Engineer: The target is a viral 5' nucleotidase, with this sequence: MATIGVDFDLTVVDCIFQDGAWIDHLNAMSYHYISKEQFTNMEEIDYDLGKYYPDLTESESFSFWKDTSLYQKLKPYKAAVEVINNLAKQGHKIVFISHCQTNHFKSKVVAAKEWFDIPKASFGFLATKEKHFVNVDVMIDDRNVFLNSFSDKVIKIKFDTPYTQCEDLEVSLDFHSNDWYDIGDFLHEVL

The starting minibinder has 65 residues: NLKKEEKVLVKAKGVWLPVTIRLYEDSTVEFIIRKGDKEVTILAYAENGEYLKLVKEAMEIFALL

Backbone model:
Amino acid sequence: MATIGVDFDLTVVDCIFQDGAWIDHLNAMSYHYISKEQFTNMEEIDYDLGKYYPDLTESESFSFWKDTSLYQKLKPYKAAVEVINNLAKQGHKIVFISHCQTNHFKSKVVAAKEWFDIPKASFGFLATKEKHFVNVDVMIDDRNVFLNSFSDKVIKIKFDTPYTQCEDLEVSLDFHSNDWYDIGDFLHEVL
Amino acid sequence: NLKKEEKVLVKAKGVWLPVTIRLYEDSTVEFIIRKGDKEVTILAYAENGEYLKLVKEAMEIFALL
Repeated sequence: MATIGVDFDLTVVDCIFQDGAWIDHLNAMSYHYISKEQFTNMEEIDYDLGKYYPDLTESESFSFWKDTSLYQKLKPYKAAVEVINNLAKQGHKIVFISHCQTNHFKSKVVAAKEWFDIPKASFGFLATKEKHFVNVDVMIDDRNVFLNSFSDKVIKIKFDTPYTQCEDLEVSLDFHSNDWYDIGDFLHEVL
Repeated sequence: NLKKEEKVLVKAKGVWLPVTIRLYEDSTVEFIIRKGDKEVTILAYAENGEYLKLVKEAMEIFALL
């Protein structure tokens, strides 16, 4: 039995490409239009998508993230749901650890409870800027900045995204993949 | 919206930590944990009893820094 820390945004839910997510929001607000195909053809995608829409202010481009019902409009990665539910069924504790504001936290918790079938005794949801203070055996995150904070005692798994390729990685990863089924298989072998 | 606020001292790994606990109407619980000039904020959902264990363990890690 392990305590498995899991990031939320872009790790278990596509906040960028799915219908109604950030790209669609930006294309609806801006007089610039950048297709999803154009984004997938980029060598690197900046994590701050607002940079591709020069007519929007920072406040306008990030307004997508201020919607308190955001996660009720999105769907999680199907593979993340299947793998996480299976880990919980095996008796592992699943702790979602997110960097978010107080007014946005509840919508994430509600979404996690709707998306995942995790027993109450095995479920945790915490929000903190300092993820490494949460006592986990495993941390799965798309952002290198958060992975860099965890000690060598923690199994560190990077969920690969096109938005985090340029980030500095200051620690050794135990595994990385853009496919939750690969992550599930790895955890099955090492836990 | 804030429903209740308490200020307590929590002993973790031999260190007394001032902690502000805020309960919100949406069942969010906020822990503001201080040590000297340092501060860590953790939000947790109150319905899950295991969040208290995780927060206590975070206080222990923070106490050792």

Where do they meet?

Analyst: The binder's fourth strand pairs with the target backbone at Ala127, beside a target helix bearing Phe105, Lys106 and Lys113. The binder's helix covers the target's Val95, Leu126 and Phe133. These complexes are modelled, and every binding outcome is predicted from them, not measured. The template is the best design so far, initially the starting sequence.

Engineer: What does p.Glu47Trp/p.Ile61Thr do to the binder?

Analyst: It is predicted to bind more weakly. Loop residue 47 trades its salt bridge with target Lys113 for packing against Val109, Lys113 and Phe123. On the helix, the smaller Thr61 keeps target Phe133 but loses Asn135. Either loss could matter.

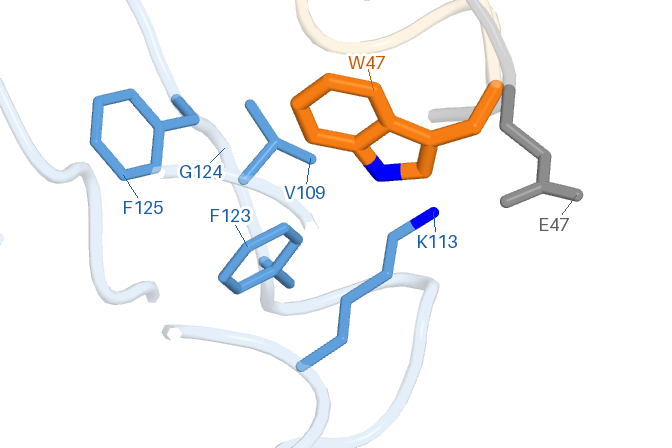
Position 47 in p.Glu47Trp, with the old side chain gray, the new one orange, and target residues including Val109, Lys113 and Phe123 blue. These views use one predicted model apiece and draw its polar contacts as dashes; the text counts only contacts that most of the models share.

Engineer: And p.Leu43Gly/p.Glu50Lys?

Analyst: By the model, this mutant is less likely to bind. Gly43 preserves the strand pairing but has no side chain to cover target Thr102, Phe105 and Ala127. Reversing the charge at loop position 50 replaces a salt bridge to target Lys93 with probable repulsion.

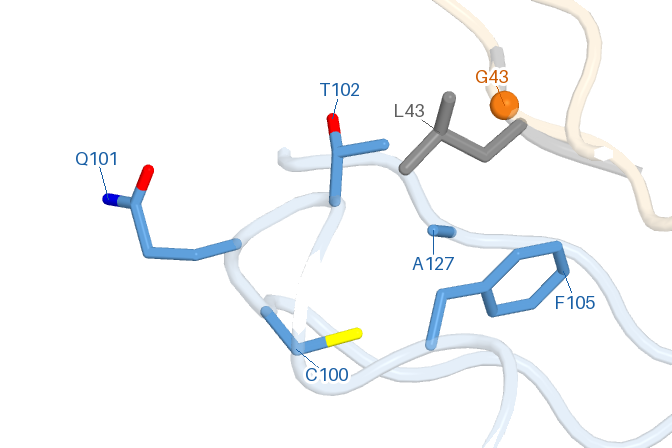
The p.Leu43Gly site beside target Thr102, Phe105 and Ala127.

Engineer: How about p.Leu43Phe/p.Leu54Met?

Analyst: Weaker binding is predicted. Phe43 retains target Phe105 and Ala127 but loses Thr102, while Met54 on the helix keeps target Val95 and shifts from Leu126 to Gly124. Both remain hydrophobic, so shape may be the issue.

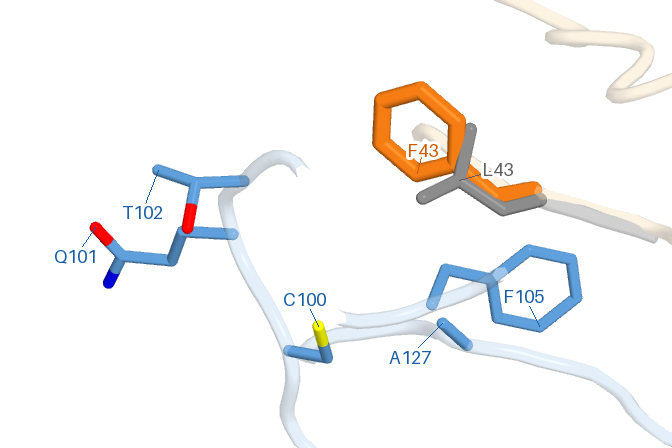
The p.Leu43Phe site with target Thr102, Phe105 and Ala127.

Engineer: What happens with p.Ile42Met/p.Leu43Tyr?

Analyst: The model makes binding less likely. On the fourth strand, Met42 leaves target Leu126 for Thr128 and Phe133. Tyr43 keeps leucine's contacts and adds a hydrogen bond to target Thr102. Losing Leu126 or accommodating the ring may outweigh that bond.

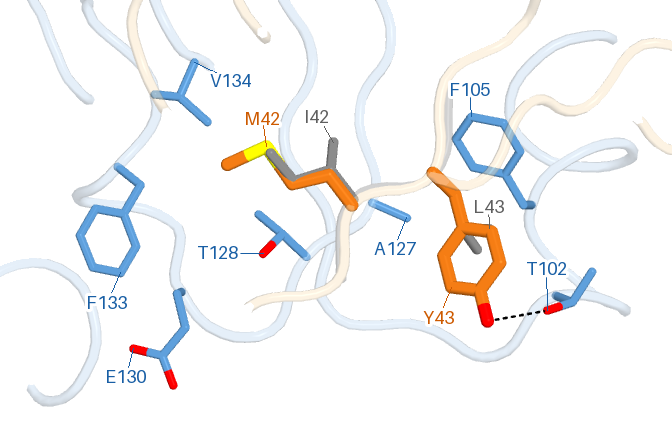
Mutations p.Ile42Met/p.Leu43Tyr among target Thr102, Phe105, Thr128 and Phe133.

Engineer: And p.Glu30Lys/p.Tyr45Asp?

Analyst: This mutant is predicted to bind far more tightly, and becomes the template. Tyr45, on the fourth strand, lay against target Phe105, Lys106 and Val109. Aspartate keeps Val109 and forms salt bridges with Lys106 and Lys113, while binder Glu47 switches from Lys113 to Lys106. On the third strand, Glu30 had no stable partner, whereas Lys30 rests against target Thr102 and hydrogen-bonds to it. An acid between lysines is a plausible explanation, but neither mutation appears alone.

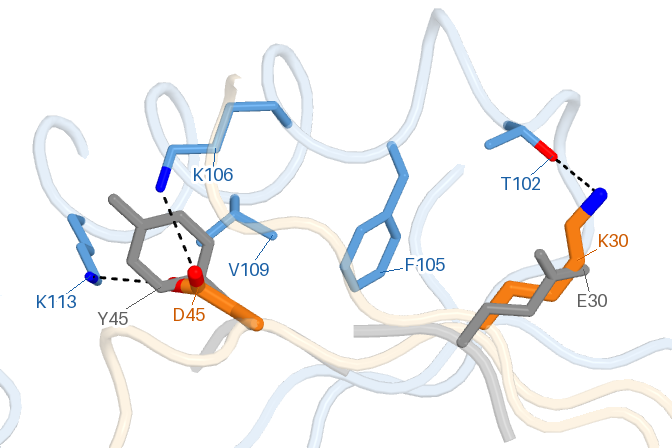
Mutations p.Glu30Lys/p.Tyr45Asp with target Thr102, Lys106, Val109 and Lys113.

Engineer: What of p.Thr28Ala/p.Ile61Thr?

Analyst: It is less likely to bind than the new template, by the model. Ala28 on the third strand still meets target Phe105, but Thr61 again loses Asn135. Binder Asp45 and Glu47 also give up their bridges to target Lys106, which their new contacts may not repay.

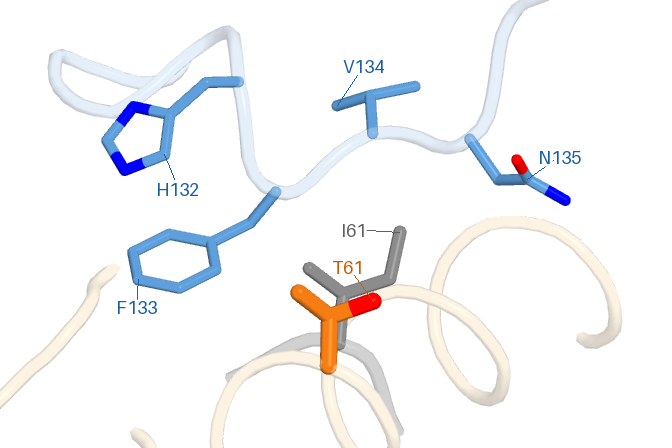
The p.Ile61Thr site near target Phe133 and Asn135.

Engineer: How does p.Glu47Thr/p.Val55Ser fare?

Analyst: Predicted binding is much weaker. Thr47 loses the bridge to target Lys106 and only grazes Lys113. Ser55 gives up valine's faint contact with target Leu126, and its polarity may unsettle the binder's helix. Binder Tyr24 and Lys30 also release target Thr102, suggesting a wider disturbance despite new contacts along the helix.

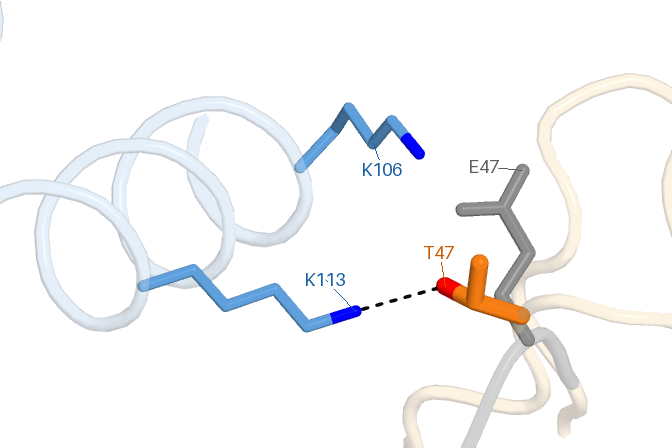
The p.Glu47Thr site with target Lys106 and Lys113.

Engineer: And p.Asp26Ser/p.Glu47Phe?

Analyst: The model expects it to bind more weakly. Loop residue 26 still touches target Lys106 but loses its backbone hydrogen bond there. Phe47 cannot form a salt bridge and lies against target Lys120 instead. Both mutations thus take polar partners from Lys106, a likely cost.

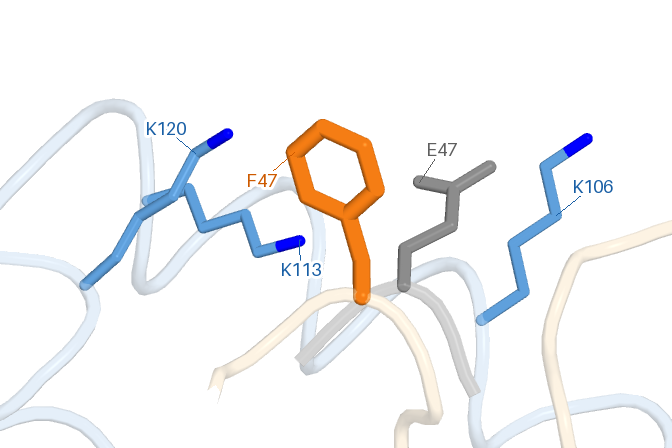
The p.Glu47Phe site with target Lys106, Lys113 and Lys120.

Engineer: What about p.Asp26Glu/p.Val40Arg?

Analyst: Binding is less likely, by the model. Glu26 keeps its predecessor's contacts, and Arg40 on the fourth strand stays against target Glu130 and Phe133, adding a salt bridge to the former. Losses elsewhere may outweigh it: binder Lys30, Ile42 and Asp45 lose interactions with target Thr102, Leu126 and Lys106, respectively.

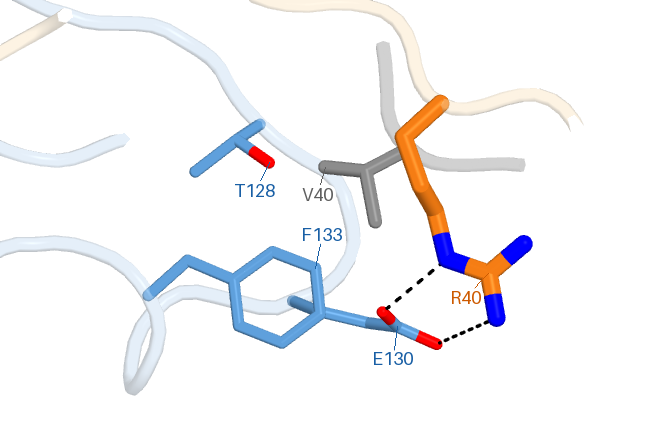
The p.Val40Arg site beside target Thr128, Glu130 and Phe133.

Engineer: And p.Gly49Glu/p.Leu65Ser?

Analyst: Tighter binding is predicted, so both mutations join the template. Loop residue 49, previously without a lasting contact, now reaches target Lys120. Their opposite charges may help, although no salt bridge appears. Terminal Ser65 touches target Phe133 as leucine did, with less hydrophobic bulk. The contributions cannot be separated.

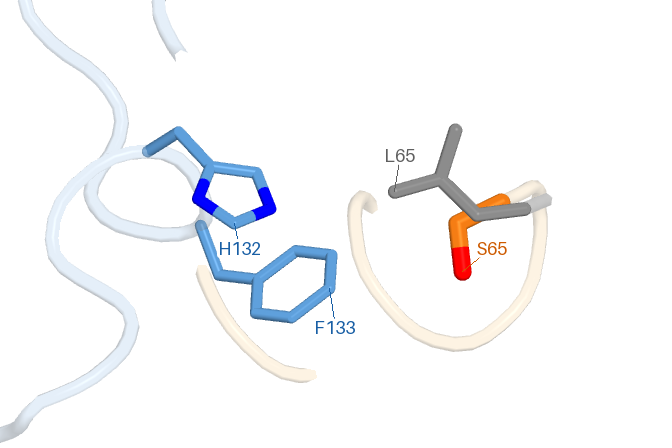
The p.Leu65Ser site near target His132 and Phe133.

Engineer: What does p.Glu49Asp/p.Glu57Lys do?

Analyst: Predicted binding is essentially unchanged, and the template stays. The shorter Asp49 only brushes target Lys120, while helix residue 57 meets target Asn135 with either charge. Close packing against Lys120 may therefore be dispensable.

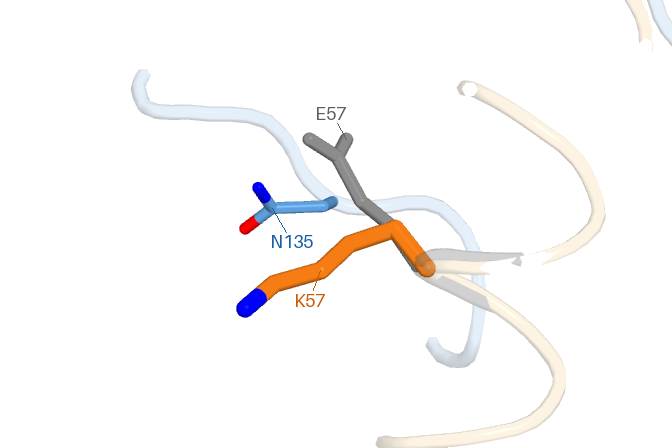
The p.Glu57Lys site beside target Asn135.

Engineer: How about p.Asp26Leu/p.Ala58Ile?

Analyst: This one is predicted to bind more weakly. Leu26 keeps the backbone bond to target Lys106 but removes a negative charge beside it. On the helix, Ile58 adds target Val134 to alanine's Phe133 contact, yet binder Ile42 loses target Leu126. The extra bulk may disturb neighboring packing.

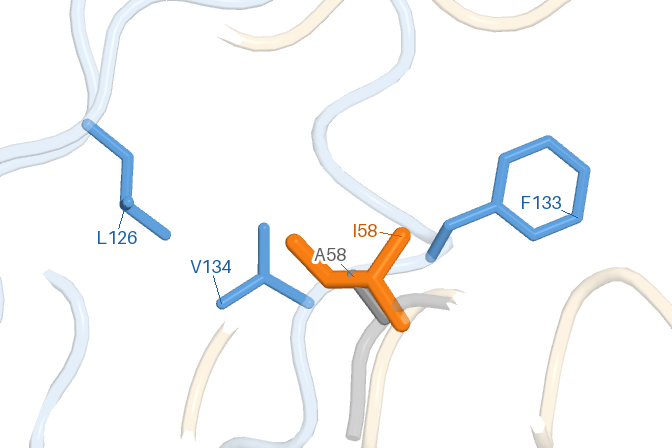
The p.Ala58Ile site with target Leu126, Phe133 and Val134.

Engineer: And p.Thr28Trp/p.Leu43Thr?

Analyst: The model rates it less likely to bind. Trp28 reaches target Thr102 as well as Phe105, but Thr43 loses leucine's packing against Thr102 and Ala127, though the strands remain paired. Binder Tyr24 and Asp26 lose interactions too. A larger neighbor apparently cannot stand in for leucine.

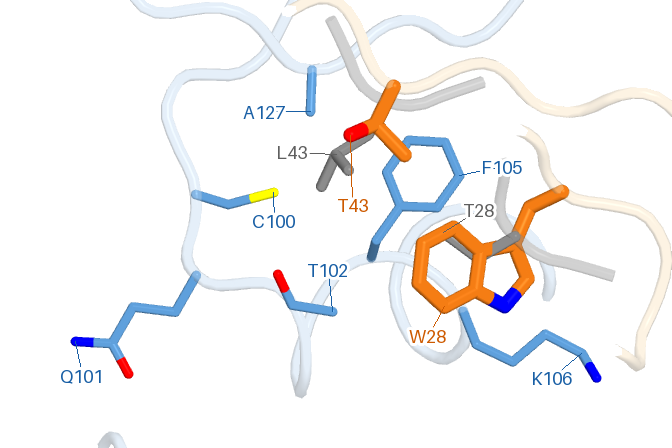
Mutations p.Thr28Trp/p.Leu43Thr among target Thr102, Phe105, Lys106 and Ala127.

Engineer: What happens with p.Lys11Arg/p.Tyr24Phe?

Analyst: It is about as likely to bind, by the model, so the template stands. Neither side chain at first-strand position 11 holds a target contact. On the second strand, Phe24 meets target Thr102 as tyrosine did, suggesting the hydroxyl matters little.

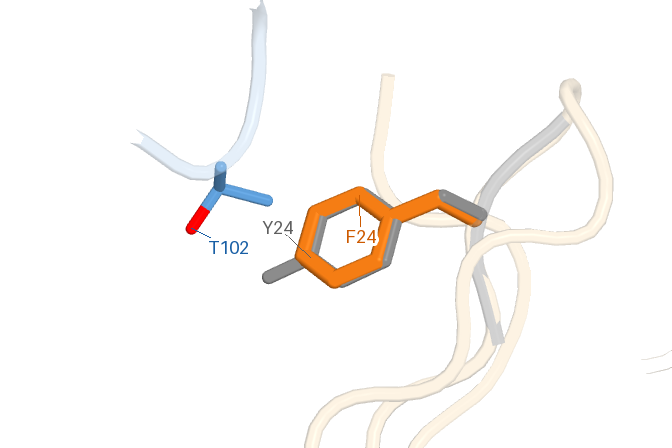
The p.Tyr24Phe site beside target Thr102.

Engineer: And p.Asp26Glu/p.Ala58Glu?

Analyst: Far weaker binding is predicted. Glu26 keeps its contacts with target Lys106, but residue 58 leaves target Phe133 for Asn135, and binder Asp45 and Glu47 lose their bridges to Lys106. A carboxylate probably suits alanine's hydrophobic surroundings poorly, though Glu26 may share the blame.

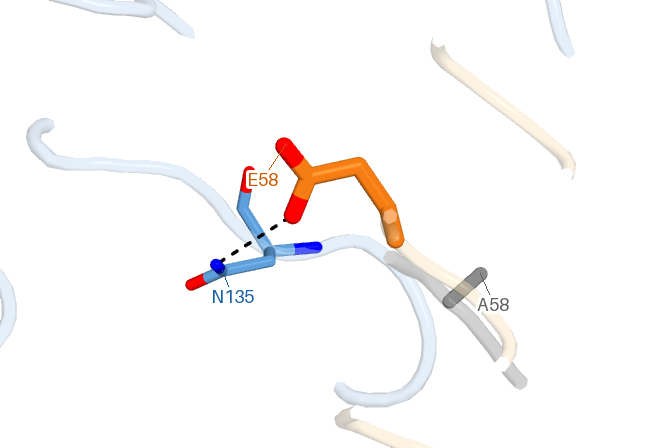
The p.Ala58Glu site near target Asn135, with the old binder laid onto the new pose.

Engineer: What of p.Ala44Leu/p.Ile61Leu?

Analyst: It is less likely to bind, according to the model. On the fourth strand, Ala44 skimmed target Phe105, Phe125 and Leu126, whereas leucine presses against Leu126. Leu61 keeps target Phe133 but loses Asn135. Binder Tyr51 gains contacts while Glu50 loses its bridge to target Lys93, suggesting an altered fit.

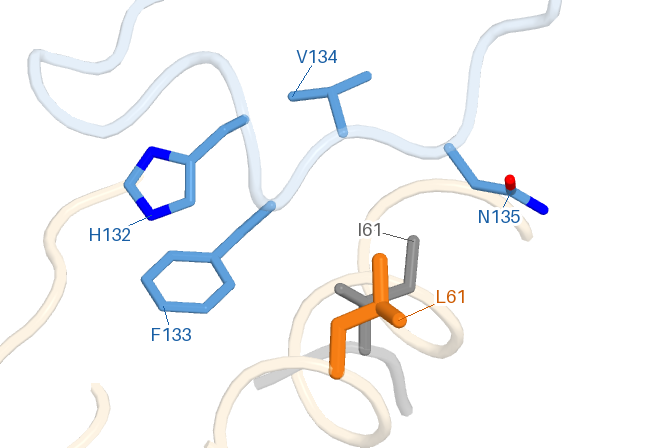
The p.Ile61Leu site near target Phe133 and Asn135.

Engineer: Which design ranks highest overall?

Analyst: The mutant p.Glu30Lys/p.Tyr45Asp/p.Gly49Glu/p.Leu65Ser, which has a confidently modelled interface and is predicted to bind far more tightly than the start. Its sequence is: NLKKEEKVLVKAKGVWLPVTIRLYEDSTVKFIIRKGDKEVTILADAENEEYLKLVKEAMEIFALS

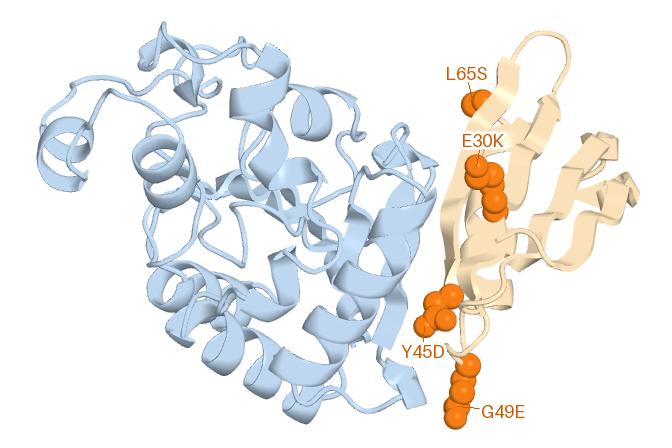
The whole final complex, with the target pale blue, the binder pale orange and side chains differing from the start as orange spheres.

Engineer: What does this target want from a binder?

Analyst: The predictions favor acids facing the target's lysines: binder Asp45 and Glu47 near Lys106 and Lys113, Asp26 beside Lys106, Glu50 at Lys93, and perhaps an acid at 49 near Lys120. They favor a paired strand with binder Leu43 against target Phe105, Lys30 and an aromatic residue 24 at target Thr102, and Ile42 and Leu54 over target Leu126. Around target Phe133, they prefer a small Ala58 and a branched Ile61.

Designs fare worse in the model when they replace Leu43, Glu47, Asp26 or Ile61, or put bulk or charge at 58, even when new contacts appear. Because the mutations come in pairs, each single-position preference remains an inference.